The target is a bacterial ribosome-associated protein, or possibly one domain of it. The binding site spans an N-terminal strand and the loop after it, two helices with their connecting loop, and an arginine further along the chain.

Target sequence: MQTFHLDNHPHVELCDLLKLQGWCDSGAQAKNLIADGQVKVDGVIDTRKRAKIVAGQVVDFAGQQARVVA

The binder is an antibody Fv, with its heavy chain (HC) and light chain (LC) each numbered sequentially. Residues without a chain label belong to the target.

Starting design: VH: QVQLQQPGAELVQPGTSVRLSCKASGYTFTSEPMHWVKQRPGQGLEWIGEIKPKDGKTNYNEKFKTKATLTVDKSSSTAYMQLSSLTSEDSAVYYCTRSDKFKQPHDYWGQGTLVTVSA VL: DIQMTQSPASLSASVGETVTITCRASGNILLDIAWYQQKQGKSPQLLVYNLDDLADGVPSRFSGSESGTQYSLKINSLQPEDFGSYYCQHNKNGIYTFGSGTKLELK

Predicted complex (target, then binder):
Amino acid sequence: MQTFHLDNHPHVELCDLLKLQGWCDSGAQAKNLIADGQVKVDGVIDTRKRAKIVAGQVVDFAGQQARVVA
Amino acid sequence: QVQLQQPGAELVQPGTSVRLSCKASGYTFTSEPMHWVKQRPGQGLEWIGEIKPKDGKTNYNEKFKTKATLTVDKSSSTAYMQLSSLTSEDSAVYYCTRSDKFKQPHDYWGQGTLVTVSA
Amino acid sequence: DIQMTQSPASLSASVGETVTITCRASGNILLDIAWYQQKQGKSPQLLVYNLDDLADGVPSRFSGSESGTQYSLKINSLQPEDFGSYYCQHNKNGIYTFGSGTKLELK
Repeated sequence: MQTFHLDNHPHVELCDLLKLQGWCDSGAQAKNLIADGQVKVDGVIDTRKRAKIVAGQVVDFAGQQARVVA
Repeated sequence: QVQLQQPGAELVQPGTSVRLSCKASGYTFTSEPMHWVKQRPGQGLEWIGEIKPKDGKTNYNEKFKTKATLTVDKSSSTAYMQLSSLTSEDSAVYYCTRSDKFKQPHDYWGQGTLVTVSA
Repeated sequence: DIQMTQSPASLSASVGETVTITCRASGNILLDIAWYQQKQGKSPQLLVYNLDDLADGVPSRFSGSESGTQYSLKINSLQPEDFGSYYCQHNKNGIYTFGSGTKLELK
């Protein structure tokens, strides 16, 4: 379980999170992966490229997980 | 409202150094990286480097690694760039610009400081 | 580092026309491209980021797109305030690179 720190931000957008975790090469690639149904938020597929992810949520991609924290 | 305030001009002599300032307001200074960009007259934009105000970590364009030194003063929310060993090639407008930490593009820009290195 | 070749270097157009400015990348990876507008004597302003996301307050007549290694900024129905210079930018591994620029002038 990896950790993503919001660092005084109220949320992170799903496509930015994938890029910032190093799970894909770019935010543009992340948007394609999300729209293709390859990403889960709290165990449920989320196709919203710019979904706002807040503290306490868990994001899954390709067997990798990150918990978002404050 | 986010603002990045820079002095308008600096006249300097060759072989000296100059320190340019960029005072930030309207957001939490330590939350977003600060960048510097060079634009010579009639020419395009060149990225110089970034500094993360929270911990002072820097990342430079290799071209500028020995020319520019980036620092911050967190107590005054001010970013600085020192340019060393000035030559006529350093005569340019220098912008400070903020990136959004997560989205990463340069979303707010200072008005620029025109540095003129006298002949 | 990935090099960006921006074209055209200059472009003349009339109000109401639709124009397209391109940046071509030297690599084969889908890049995050941002586009900036710089009016004469002013600082650059962000228009588009992450390929096709509009910055806050940017009119919908601006759009970004990609085809292979070619990245485009399209401006539908040019307005008088759209004349100026345009720059693409990519970032990767903490390194930022600007295109050479396109000057958009009133015909």

All structures and effects described here come from a prediction model, and real binding may differ. Each step is made on, and compared with, the best design so far, called the template.

The short version for LC N50D: likely worse binding. In CDR-L2, LC N50 hydrogen-bonds to D16 and, through the backbone, to K31. Aspartate loses both bonds and puts a negative charge beside D16, so repulsion is a plausible cause. CDR-L1 also loses contacts with D25, S26 and A28.

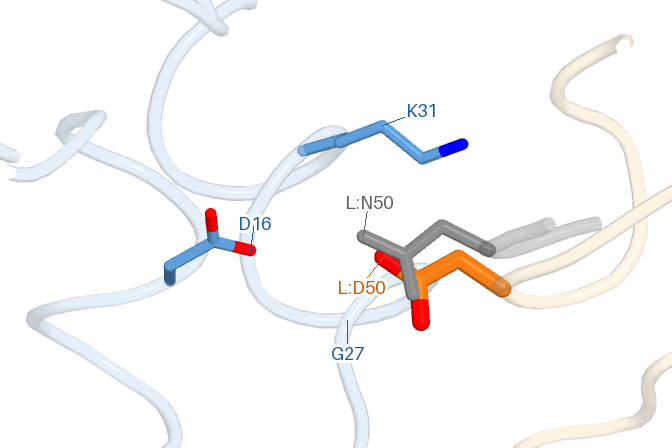
LC N50D near D16, G27 and K31, with the old side chain gray, the new one orange and target residues blue. Throughout, dashed lines are the polar contacts of just the one model drawn; a bond that most other predictions lack is treated as absent in the text.

The predicted effect of LC L51F on binding is negative. Both side chains rest against A28, so the ring finds no new partner, while LC Y49 loses its hydrogen bond to R50. The extra bulk may disturb CDR-L2.

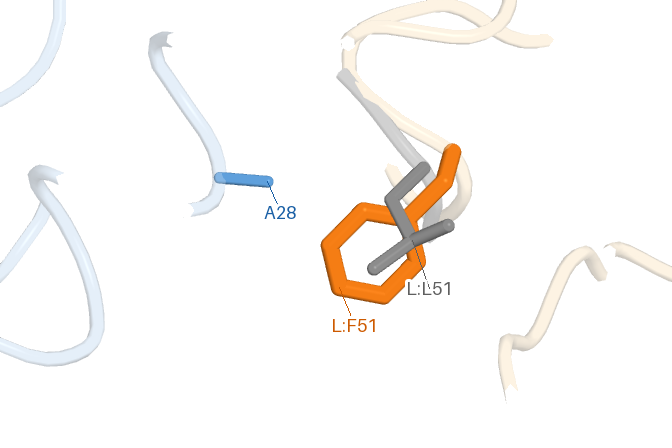
LC L51F beside A28.

With HC F102Y, the variant is expected to bind less strongly than the template. In CDR-H3, HC F102 sits in a largely hydrophobic pocket formed by F4, L6, H9, V12 and L20. Tyrosine keeps most of this packing and reaches D16, but trades packing on L6 for a hydrogen bond to its backbone. That bond may not repay the cost of burying a hydroxyl.

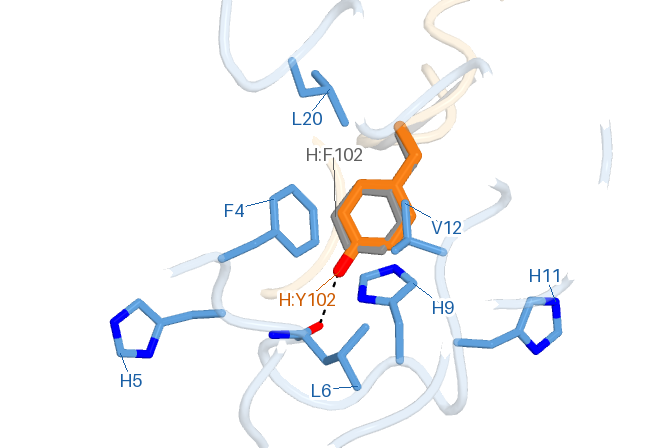
HC F102Y among F4, L6, H9, V12 and L20.

The variant combining HC S31P and LC N50D underperforms the template in predicted binding. In CDR-H1, proline settles against H9, which serine only grazes. However, LC D50 again faces D16, and the bond from LC Y49 to R50 disappears. Since LC N50D is unfavorable alone, this says little about the proline.

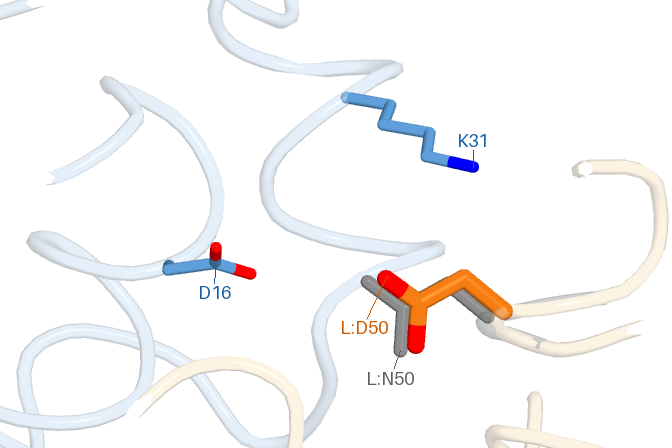
LC N50D with D16 and K31.

HC S31Y is thought to leave the binder about as able to bind as before. Tyrosine replaces a faint contact with H9 by packing and hydrogen bonding with N8. These new contacts bring no clear benefit, and serine stays.

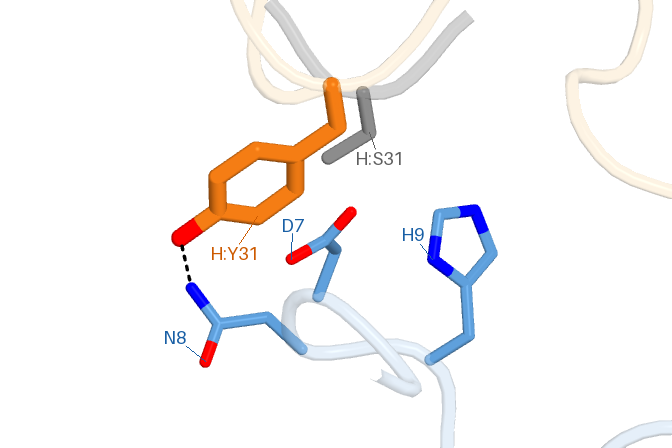
HC S31Y near D7, N8 and H9.

Once HC K103P and LC L51N are made, the predicted interaction is greatly undermined. Proline removes a positive charge near R50 but hardly reaches D16, and asparagine gives up most of the leucine's contact with A28. Links to D7, K19 and D25 vanish, despite new ones to H9 and R50. A stiffened CDR-H3 or lost hydrophobic packing could be responsible, but the two cannot be separated.

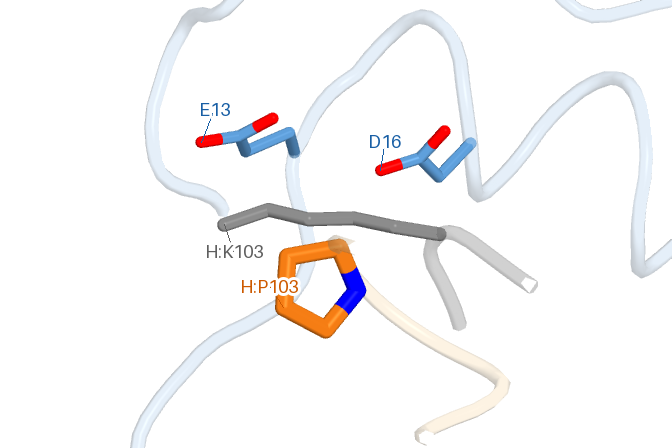
HC K103P near E13 and D16.

The short version for LC L31E: likely much worse binding. The leucine only brushes S26 and A28, and glutamate only brushes K19 and S26. Its neighbors LC I29 and LC L30, however, lose their hold on D25, S26 and A28, suggesting that the leucine supports the shape of CDR-L1.

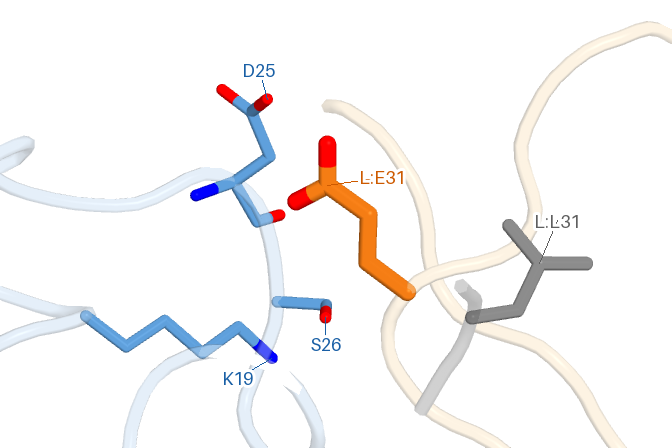
LC L31E near K19, D25 and S26.

The modelled effect of HC P105V on binding is positive. Neither residue at this CDR-H3 position makes lasting contact with the target, so contacts do not explain the gain. Releasing proline's backbone constraint might let the loop sit better. HC V105 joins the template.

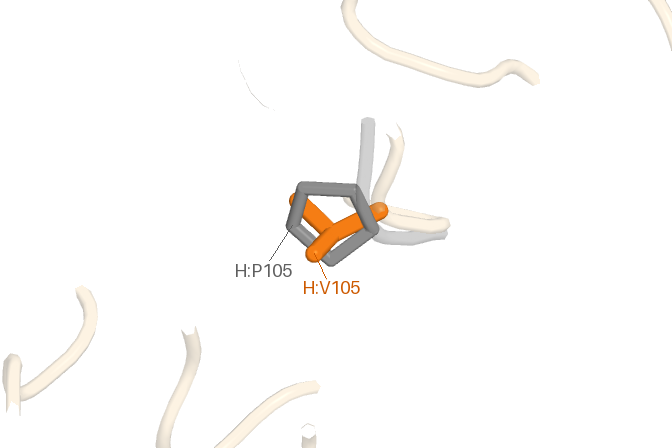
HC P105V, with no target residue close enough to draw.

With LC L30N and LC N91R together, the variant is predicted to bind more strongly than the template. LC N30 gives up the leucine's packing on A28 and backbone bond to S26 for light contacts with D25, S26 and Q29. In CDR-L3, arginine loses the asparagine's bond to K19 and finds no steady partner. LC N50 takes over packing on G27 from LC D32, while the links from HC K54 to D7 and HC Q104 to K19 drop out. These mostly lost contacts do not account for the gain, and neither substitution can be credited alone. Both are carried forward.

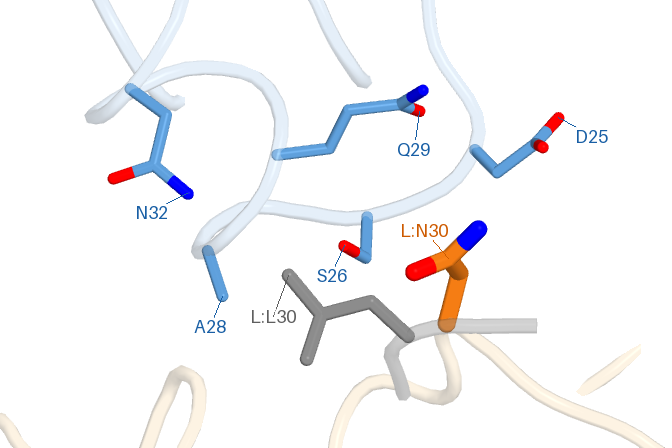
LC L30N near D25, S26, A28, Q29 and N32.

In predicted binding, the HC F102W variant falls short of the template. Tryptophan contacts the same pocket residues and adds a backbone bond to K19, and some links return elsewhere. But LC D32 loses its salt bridge to K19 and its bond to the G27 backbone. The larger ring may fit only by shifting the rest of the interface.

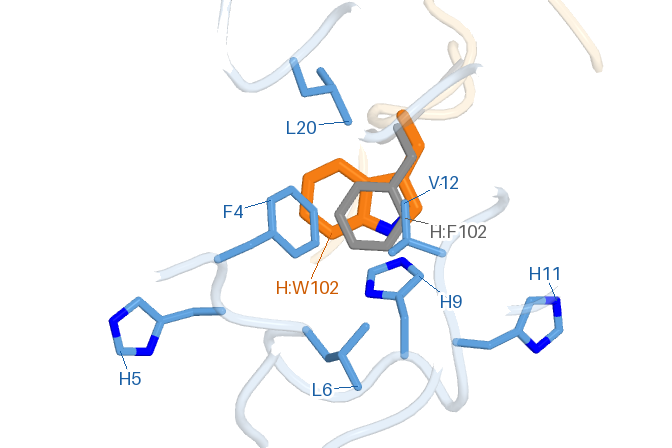
HC F102W among F4, L6, H9, V12 and L20.

LC D52E is thought to leave the binder less able to bind. Both acids form a salt bridge with K31, but LC N50 no longer packs on G27. With charge unchanged, the longer side chain probably suits the spacing in CDR-L2 less well.

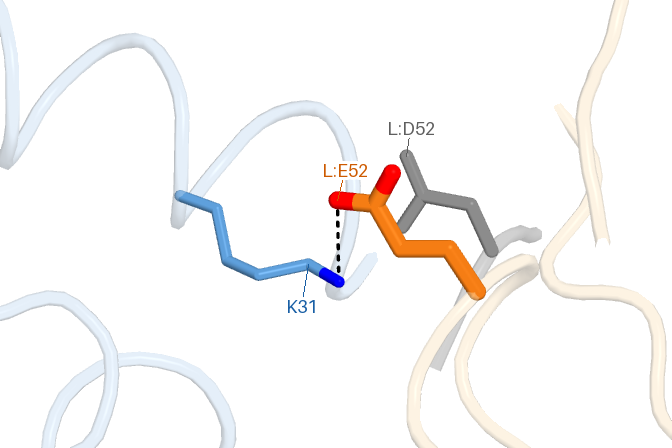
LC D52E beside K31.

Once HC K54Y is made, the predicted interaction is roughly preserved. This CDR-H2 lysine now only skims D7, and tyrosine makes no lasting contact, so little is at stake. HC K103 is also no longer close to R50. The template keeps lysine.

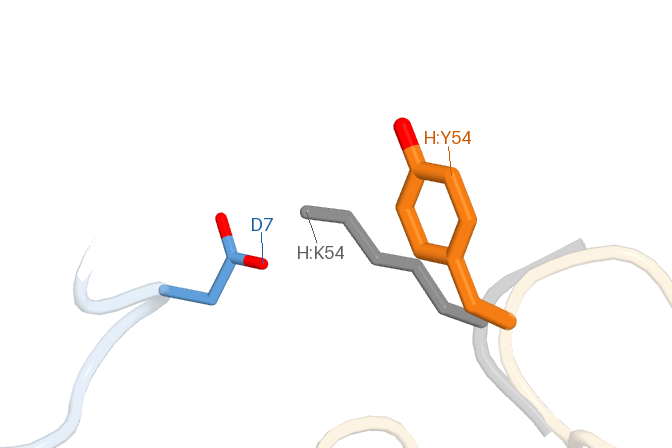
HC K54Y near D7.

The short version for LC D53S: likely worse binding. Aspartate packs against K31 and pairs with its charge, whereas serine offers a neutral hydrogen bond and leans on R50. HC K103 also loses a salt bridge to D16. New contacts with D7, E13 and K19 apparently cannot replace the lost charge pairs.

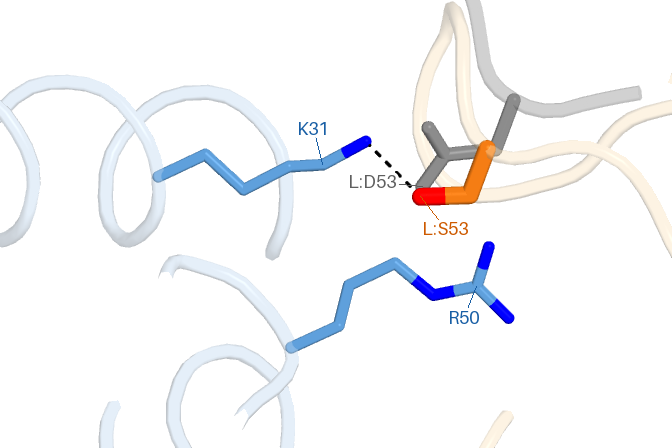
LC D53S with K31 and R50.

The expected effect of LC N30G on binding is negative. Glycine removes the light contacts with D25, S26 and Q29, and LC N50 leaves G27, although HC Q104 regains K19. Those contacts may matter, or glycine may make CDR-L1 too flexible.

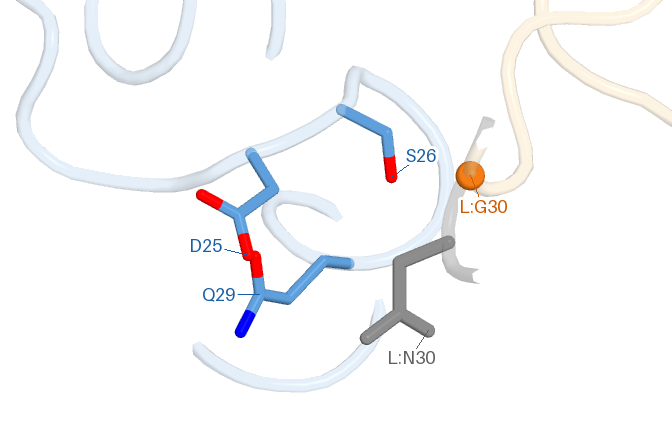
LC N30G near D25, S26 and Q29.

With HC F102I, the variant is predicted to bind far less strongly than the template. Isoleucine touches H9, V12, D16 and L20 but does not reach F4 or L6, and the LC contacts rearrange. Taken with tyrosine and tryptophan, this suggests that the pocket selects for phenylalanine's size and shape as well as its hydrophobicity.

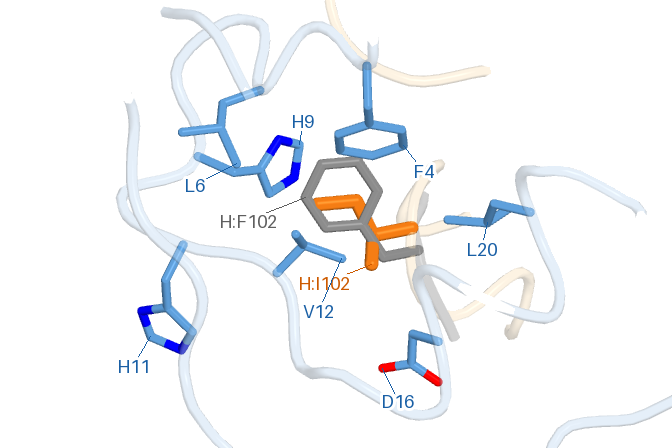
HC F102I among F4, L6, H9, V12, D16 and L20.

The HC E32L variant's modelled binding trails that of the template. In CDR-H1, glutamate hydrogen-bonds to H9, while leucine cannot and makes no steady contact. LC D32 also loses K19 and G27, though CDR-H3 gains contacts with D7 and K19. A polar partner for H9 seems useful here.

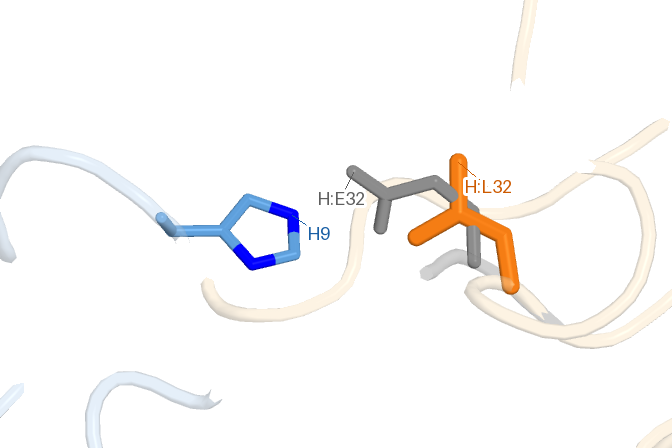
HC E32L beside H9.

HC K101L is thought to leave the binder better able to bind. This CDR-H3 lysine forms a salt bridge with D7, whereas leucine packs against H9, and HC K54 resumes pairing with D7. The binder plausibly gains a nonpolar contact while still satisfying that acid. HC L101 enters the template.

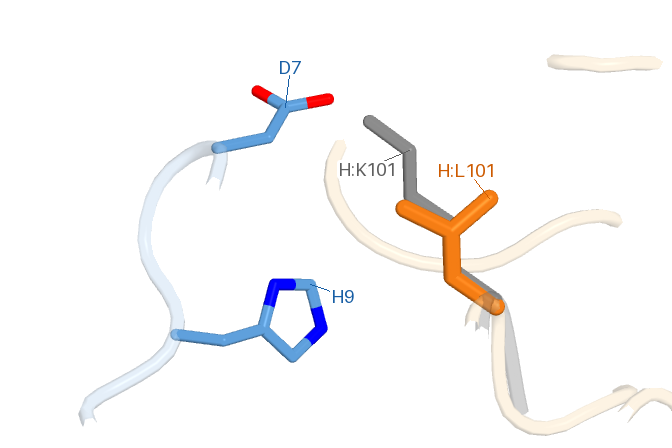
HC K101L with D7 and H9.

Once LC D53S is made on this updated template, the predicted interaction is weakened. Serine again swaps the salt bridge to K31 for a hydrogen bond and contact with R50, and new bonds to E13 and the A28 backbone do not compensate. The same result on two templates supports the value of this negative charge.

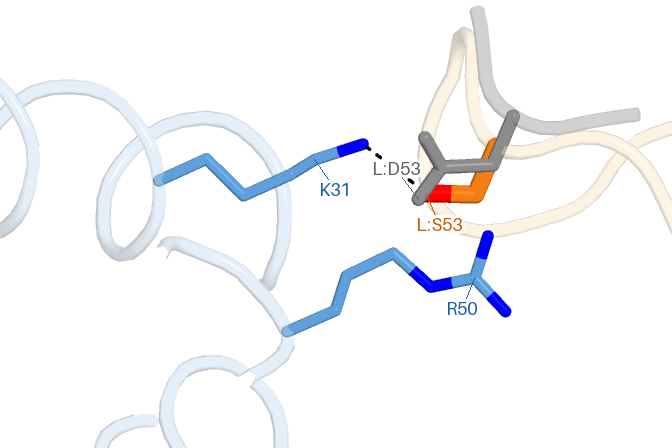
LC D53S beside K31 and R50.

The best design overall carries HC K101L, HC P105V, LC L30N and LC N91R. Its predicted binding is far better than the starting design's, and its interface is modelled with confidence.

Final design: VH: QVQLQQPGAELVQPGTSVRLSCKASGYTFTSEPMHWVKQRPGQGLEWIGEIKPKDGKTNYNEKFKTKATLTVDKSSSTAYMQLSSLTSEDSAVYYCTRSDLFKQVHDYWGQGTLVTVSA VL: DIQMTQSPASLSASVGETVTITCRASGNINLDIAWYQQKQGKSPQLLVYNLDDLADGVPSRFSGSESGTQYSLKINSLQPEDFGSYYCQHRKNGIYTFGSGTKLELK

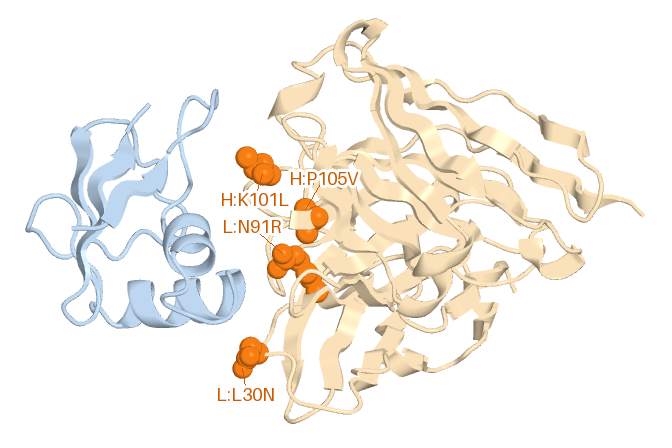
The whole final complex, with the target pale blue, the binder pale orange and side chains that differ from the start as orange spheres.

The predictions favor phenylalanine at HC 102, filling the pocket of F4, L6, H9, V12 and L20. Beside it, H9 suits a hydrogen-bonding glutamate at HC 32 and a nonpolar leucine at HC 101. In the final model, HC K103 pairs with E13 and D16, HC Q104 bonds to K19, and HC K54 pairs with D7. Valine is preferred to proline at HC 105, away from the target.

On the LC, the predictions favor aspartates at 52 and 53 facing K31, neutral asparagine at 50 near D16, and leucines at 31 and 51. LC N30, favored together with LC R91, ends up bonding to D25 and S26, while LC Y49 bonds to R50. They argue against placing an acid at LC 31 or LC 50, lengthening or neutralizing the acids at K31, putting glycine at LC 30, and making the pocket residue larger, smaller or more polar.